Fitting a Minibinder to a Deferribacter Acetyltransferase

The surface covered by the binder ran across a set of β-strands and into the neighboring loops and helices of the [ribosomal protein bS18]-alanine N-acetyltransferase from Deferribacter. It was rich in acidic side chains, interspersed with tryptophans, tyrosines and small polar residues. All binding effects described here came from structure prediction, as did the structures, and none was measured in a laboratory.

Target sequence: MIRLATHNDLEDIYNIEVEVYDDPWSLESFENELESSTSYVYVYEEEQIIGFVIYWDLGEEVEIANIAVKKSFQGKGVGRKLLDFVLNNTDALYYYLEVESNNEKAIKLYTSFGFLEYNFRKHYYGLNRHAKLMKLIKG

Starting binder, 70 residues: QSELEELTEKSLLLAFARFLRETPPNPDVRAFFDEFIEYLRDQGFEVLDSDRERIYELFLRRRDRKGRRQ

Backbone model:
């Protein structure tokens, strides 16, 4: 089930973030997202919280700011369900995200939703860690 | 003159998202922040000295680019 996160979820969200990413957001950053009127934090919960998505609803644009799935639950369509939720729960003209250029699985997922690369940034995530900047035009 | 844009959380975040998309990254954090301030002014925002700390906090929080590799 995908539901809006609460302050009580912060530690579980943070634990997924640090498991998945080498340079995680701070716990304070997640708390700030929960308190922002333009940021939306959703969790994928079954018996436990196994994934989350954070997006910024900027009116005609939506930025998918962070998304992660607990390692033990990856490869089971959770990321797809989170992304589908964002697209169906918002009404923007443009959707934006950035993804590391060697992340073939994630790029395939985003492409399957109609996201297309519009720019490429060398060393965006660090030396030799490049980003694809991708955009979905929904109308 | 009233063409100045109102500096709200939403308008600031939208401007920042656009800035990141349009501007090459700069590893000098202070210089990159100064570039963002100039970008805001170019977009029609009146950026007062009293606004800078709030803008800097958003800038640092949203600058995290560790990857969205799902």
């Amino acid at each position: 089930m995908i539901r809006l996160a609460t302050h009580n979820d912060l530690e579980d969200i943070y634990n997924i973030e640090v498991e998945v990413y080498d340079d995680p957001w701070s716990l304070e950053s997640f708390e700030n997202e929960l308190e922002s009127s333009t940021s939306y934090v959703y969790v994928y919960e079954e018996e436990q919280i196994i994934g989350f998505v954070i997006y910024w609803d900027l009116g005609e644009e939506v930025e998918i700011a962070n998304i992660a799935v607990k390692k033990s639950f990856q490869g089971k369509g959770v990321g797809r369900k989170l992304l589908d939720f964002v697209l169906n729960n918002t009404d923007a003209l443009y959707y934006y995200l950035e993804v590391e250029s060697n992340n073939e699985k994630a790029i395939k997922l985003y492409t399957s939703f109609g996201f297309l690369e519009y720019n490429f940034r060398k060393h965006y995530y660090g030396l030799n860690r490049h980003a694809k900047l991708m955009k979905l035009i929904k109308g | 003159q009233s063409e100045l844009e109102e500096l709200t959380e939403k308008s600031l975040l939208l401007a920042f998202a656009r800035f990141l998309r349009e501007t090459p990254p700069n590893p000098d954090v202070r210089a990159f922040f100064d570039e963002f301030i100039e970008y805001l002014r170019d977009q029609g925002f009146e950026v007062l000295d009293s606004d800078r700390e709030r803008i800097y906090e958003l800038f640092l929080r949203r600058r995290d680019r560790k990857g969205r590799r799902q």

The starting binder relied mainly on its first and third helices. In helix 1, K10, L13 and L14 gathered around target L58, while R18 formed a salt bridge with target E61, and R21 with target E61 and E63. In helix 3, R62 paired with target E33 and lay against target W56. A short tail followed this helix. Each mutant was made from the best design at that point, called the parent, and compared with it.

E9Q was predicted to leave binding about the same. In helix 1, the glutamate had hydrogen bonded to target S36 and S37, whereas the glutamine only brushed that loop. These bonds apparently added little, as is common when water can supply equivalent partners. The starting design remained the parent.

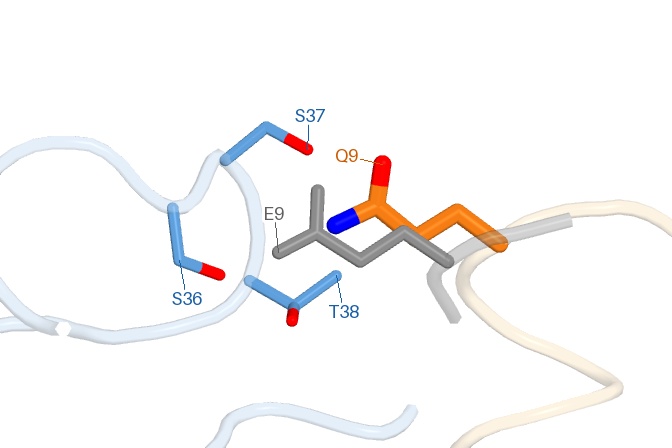
E9Q near target S36, S37 and T38, with the old side chain in gray, the new one in orange and target residues in blue. Only one of the repeated predictions is pictured each time, with dashes for its possible hydrogen bonds; some don't hold up in repeat predictions, and the text doesn't count them.

The mutant R21Y + R65H was predicted to impair binding. Besides its salt bridges, R21 had rested against target Y96, while R65 had met target Y124 and Y125. The mutant could not be placed reliably on the target. Losing positive charge against an acidic surface was a plausible cause, but neither substitution could be singled out.

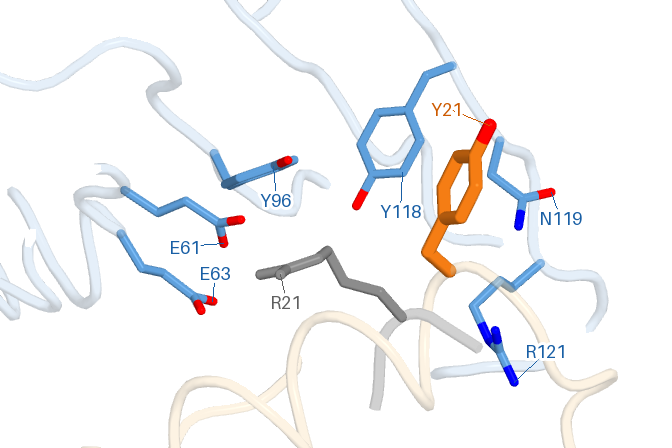
R21Y among target E61, E63, Y96, Y118 and R121.

For L20V, predicted binding was essentially unchanged. This helix 1 leucine had only grazed target R121, and the valine made similarly faint contact with target R121 and Y124, so there was probably little packing to lose.

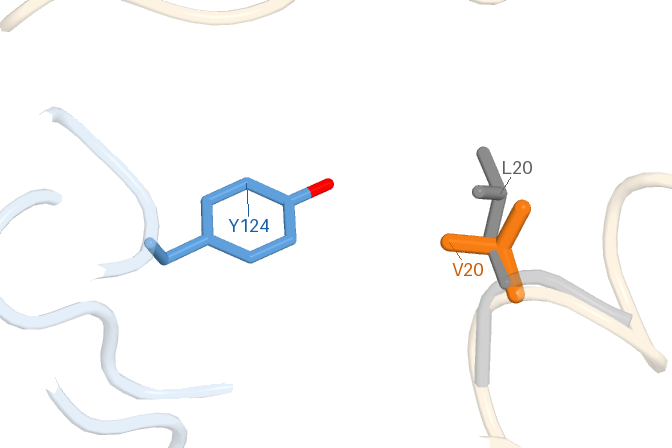
L20V beside target Y124.

A17E also made little difference to predicted binding. The helix 1 alanine had scarcely reached the target. Glutamate extended to target W56 and L58, but brought its negative charge close to target E63, and binder R62 lost its bonds to target E33 and S39. Added packing and poorer electrostatics may have cancelled, and the substitution was not kept.

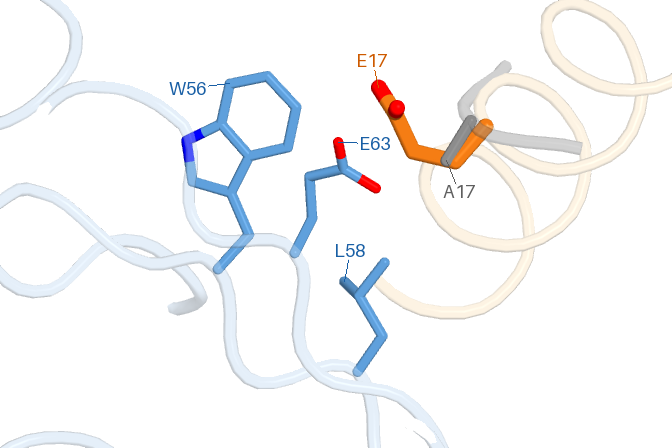
A17E with target W56, L58 and E63.

Combining R21K + K66G was predicted to impair binding, and no dependable pose emerged. Lysine retained the charge at position 21 but lacked the reach and broad hydrogen-bonding group of arginine. Glycine removed a side chain that had lain on target W25 and may also have loosened helix 3. Either change could have been responsible.

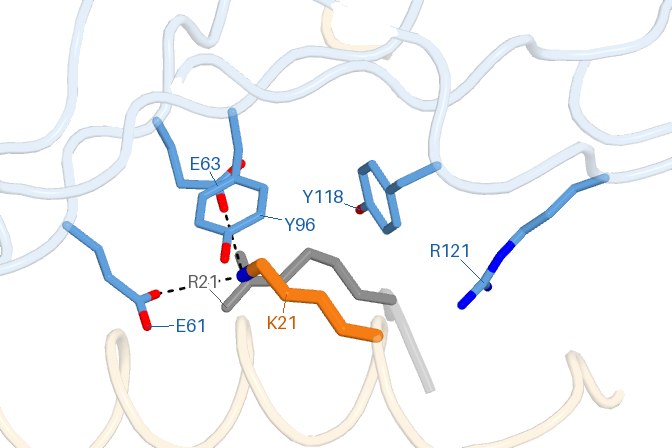
R21K among target E61, E63, Y96, Y118 and R121.

E9A + R18E was likewise predicted to impair binding. Alanine could not preserve the side-chain hydrogen bonds to target S36 and S37, and position 18 now carried the same charge as its former partner, target E61. The tolerance of E9Q made charge reversal the likelier cause, although it was not tested alone and the mutant's placement was uncertain.

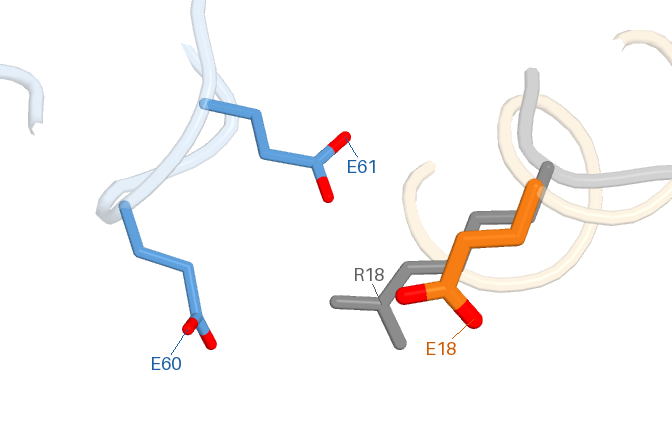
R18E near target E60 and E61.

With E22D, predicted binding held steady. The substitution shortened an acidic side chain at the end of helix 1, and both versions merely skimmed target R121, suggesting a peripheral position.

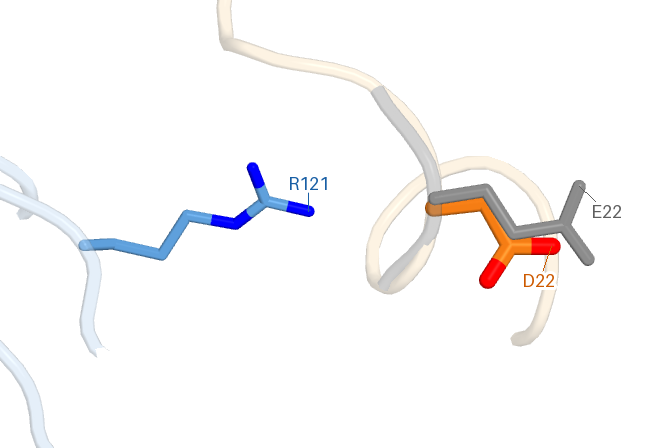
E22D beside target R121.

Q70I, at the binder's last residue, had no appreciable effect on predicted binding. The glutamine had made only glancing contacts, whereas isoleucine settled against target I67, G79 and L109, and binder R68 gained a salt bridge and hydrogen bond with target D23. The contacts did not explain why this brought no benefit, and the parent was retained.

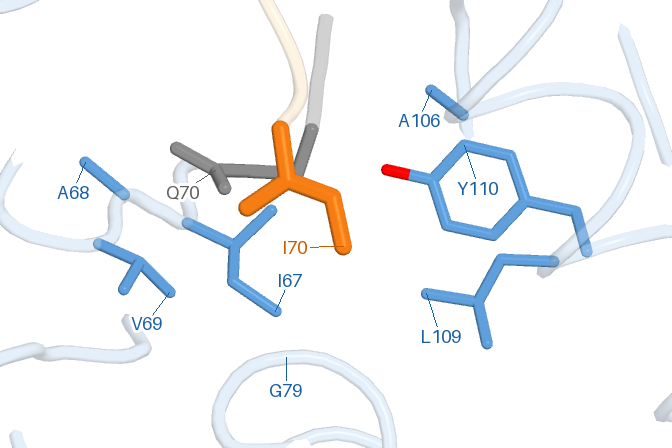
Q70I with target I67, G79, L109 and their neighbors.

R65L + G67L was predicted to improve binding greatly. The end of helix 3 changed partners: position 65 left target Y124 and Y125 to lie against target W25 and E33, with a backbone hydrogen bond to that tryptophan. Position 67 gave up a backbone hydrogen bond to target Y21, and its new leucine took over the contact with target Y124. Elsewhere, binder A17, P24 and K66 gained contacts with target E63, R121 and E98, respectively.

Leucine suits aromatic surfaces and favors a helix much more than glycine does, so both nonpolar burial and a steadier helix may have contributed. The gain could not be divided between the substitutions, and both were carried forward in the new parent.

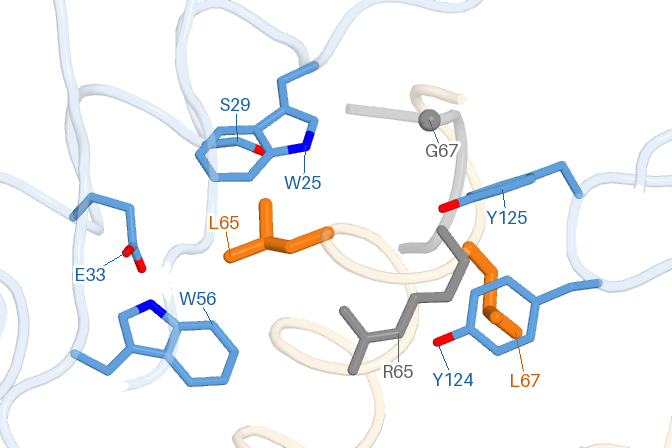
R65L + G67L near target W25, E33, W56 and Y124, with the old binder superimposed on the new pose.

In this parent, R68G was predicted to impair binding. The tail arginine had rested on target D23, but glycine found no lasting contact, and binder A17 drew away from target E63. New contacts from binder K66 and Q70 apparently did not compensate, perhaps because glycine made the tail more mobile.

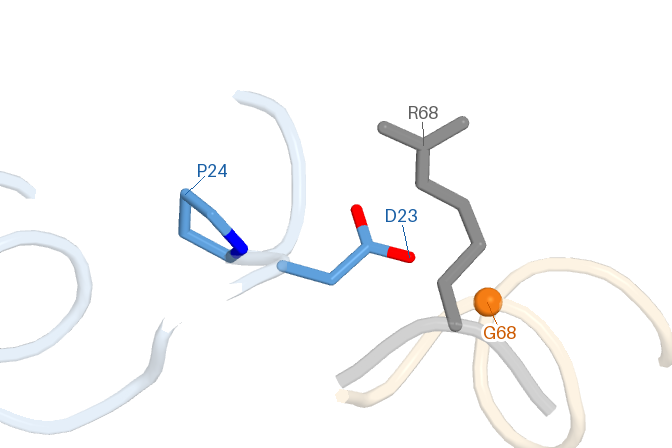
R68G beside target D23 and P24.

Q70I, repeated in the leucine-containing parent, was predicted to impair binding. The glutamine's light contacts gave way to an isoleucine with no stable partner, and binder P24 lost its contact with target R121. A substitution that had been neutral in one background was thus unfavorable in another, possibly because the tail now lay differently.

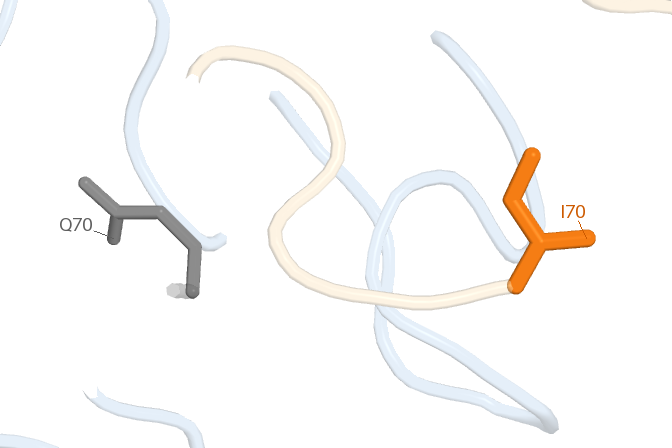
Q70I, with the old binder superimposed on the new pose and no target residues drawn.

The helix 1 mutant L14I + R21M was predicted to impair binding severely. Isoleucine kept the contact with target L58 but lost target E61. Methionine preserved the arginine's packing against target Y96 and Y118 and its backbone hydrogen bond to target R121, but could not form salt bridges with target E61 and E63. Binder L13 also slipped from target W56 and L58 to T38. Lost charge pairing was a likely cause, though the β-branched isoleucine may have disturbed the helix too.

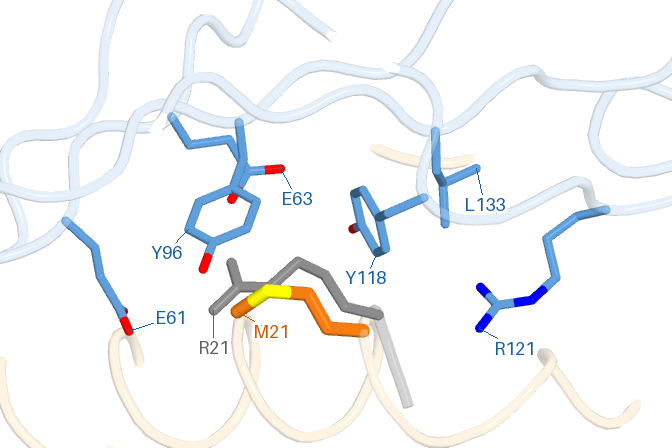
R21M among target E61, E63, Y96, Y118 and R121.

A17F + R21V was also predicted to impair binding severely, and its pose was too uncertain to interpret. Valine could not replace the arginine's salt bridges, and phenylalanine may have crowded the spot where alanine had met target E63. Their separate effects remained unknown.

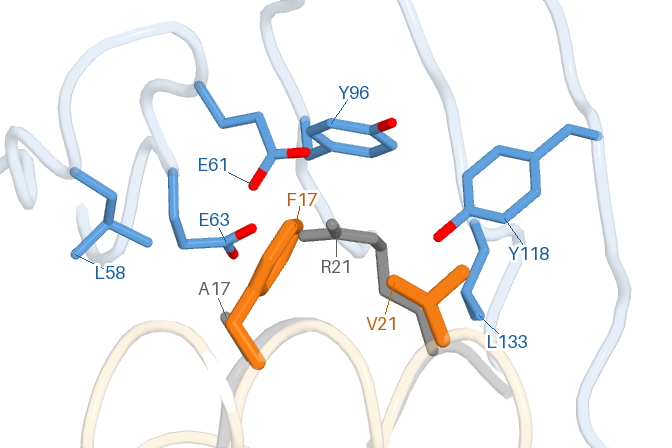
A17F + R21V with target L58, E61, E63, Y96 and Y118.

For L65K + L67A, the prediction was greatly impaired binding. Lysine left target W25 and E33 for a site by target W56, forming salt bridges with target E63 and E98. Alanine lost the leucine's contact with target Y124, and binder A17, R21 and P24 each lost some packing. The new salt bridges seemed a poor exchange for the arrangement that the leucines had supported.

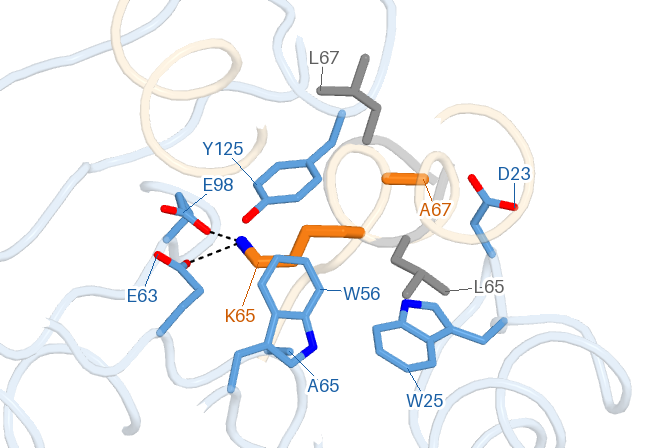
L65K + L67A with target D23, W25, W56, E63 and E98.

K10N + A17N was predicted to impair binding sharply. At position 10, the shorter asparagine still touched target T38 but no longer reached L58, while position 17 shifted from target E63 to W56. Binder E9, L65 and K66 lost contacts as well, despite some gains nearby. Asparagine is a poor helix former, so the pair may have weakened helix 1 along with its packing.

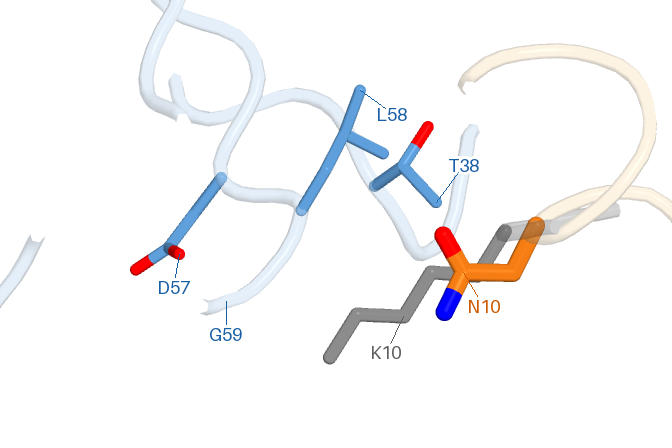
K10N near target T38, D57, L58 and G59.

A large impairment of binding was predicted for R62E + R68K. Position 62 still lay against target W56, but lost its hydrogen bonds to target S36 and S39, and its salt bridge with target E33 became a meeting of like charges. Because lysine at position 68 kept the contact with target D23, the charge reversal was the more probable cause.

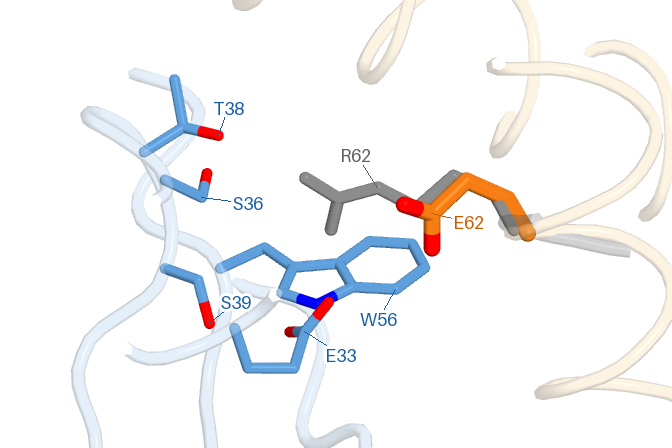
R62E among target E33, S36, T38, S39 and W56.

In the tail, R68H + R69V was predicted to impair binding. Histidine kept target D23 and added W25. Valine moved to target E100 and Y125, abandoning the arginine's packing against target Y21, W25 and N66 and its hydrogen bond to the last of these. That loss, or the tail's reduced positive charge, could have accounted for the result.

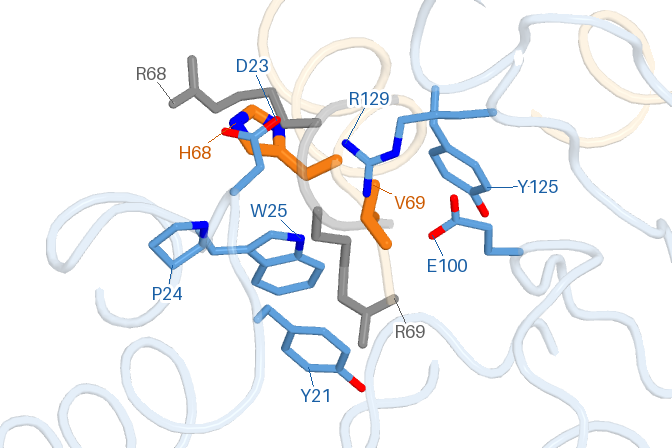
R68H + R69V with target Y21, D23, W25, E100 and Y125.

The single substitution A17L was predicted to improve binding. Leucine kept the alanine's contact with target E63 and extended to target W56. Binder L65 also gained that tryptophan, and binder L13 and R62 engaged target T38, although packing of L65 against target E33 and of K66 against target E98 was lost. Glutamate and asparagine at position 17 had reached the same tryptophan without a gain, so contact alone seemed insufficient. Leucine probably suited the space because it was nonpolar and favored the helix. This mutant became the parent.

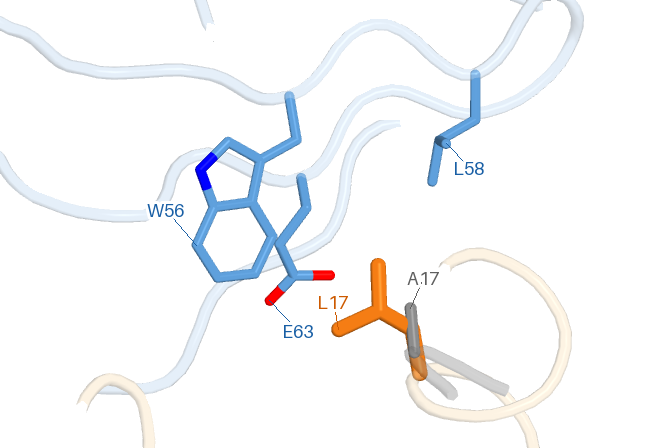
A17L with target W56, L58 and E63.

R21V + R68H was predicted to impair binding greatly. Valine touched target Y118 and L133 but forfeited the salt bridges with target E61 and E63. In this parent, R68 had paired with target E17, hydrogen bonded to target N66 and the D23 backbone, and nestled among target Y21, W25 and Y125. Histidine retained only packing against target D23. Both losses probably mattered.

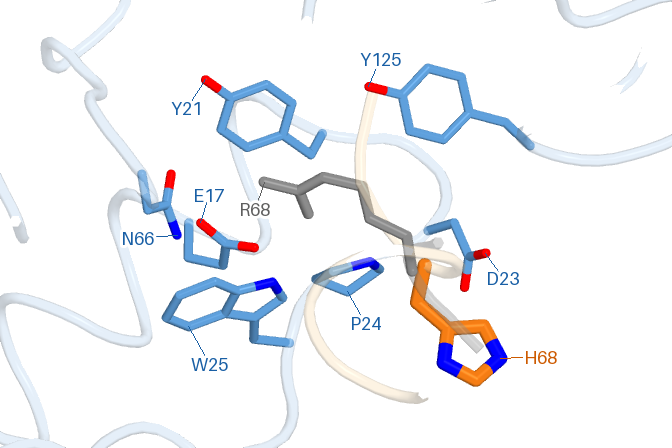
R68H among target E17, Y21, D23, W25, N66 and Y125.

The best design was therefore A17L + R65L + G67L, which had a confidently modelled interface and was predicted to bind far better than the starting binder.

Final sequence: QSELEELTEKSLLLAFLRFLRETPPNPDVRAFFDEFIEYLRDQGFEVLDSDRERIYELFLRRRDLKLRRQ

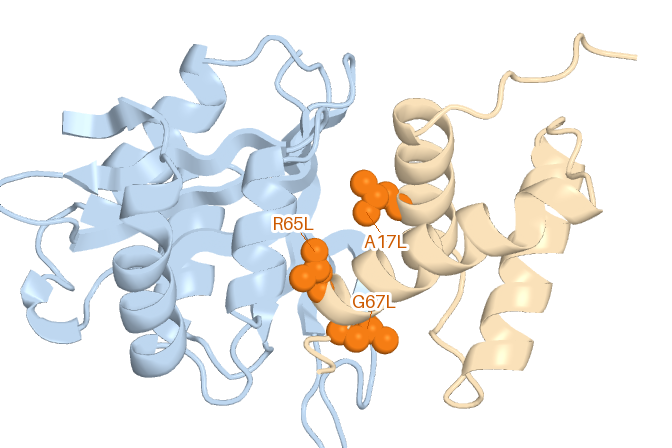
The whole final complex, with the target in pale blue, the binder in pale orange and the side chains that differ from the start as orange spheres.

Against this target, the predictions favored leucines on the aromatic patches and arginines facing the acidic ones. Binder L17 covered target W56, alongside the packing of K10, L13 and L14 around target L58. Binder L65 and L67, tested only as a pair, covered target W25 and Y124. The favored charge pairs joined binder R18 to target E61, R21 to target E61 and E63, R62 to target E33, and R68 to target E17, although of these arginines only R68 was ever replaced alone.

Binder positions 9, 20 and 22 tolerated conservative changes in the starting design, while isoleucine at position 70 offered no advantage. The predictions argued against acidic residues facing target E33 or E61, against replacing R21 or the tail arginines, and against trading the helix 3 leucines for charged or small side chains, even when new salt bridges formed.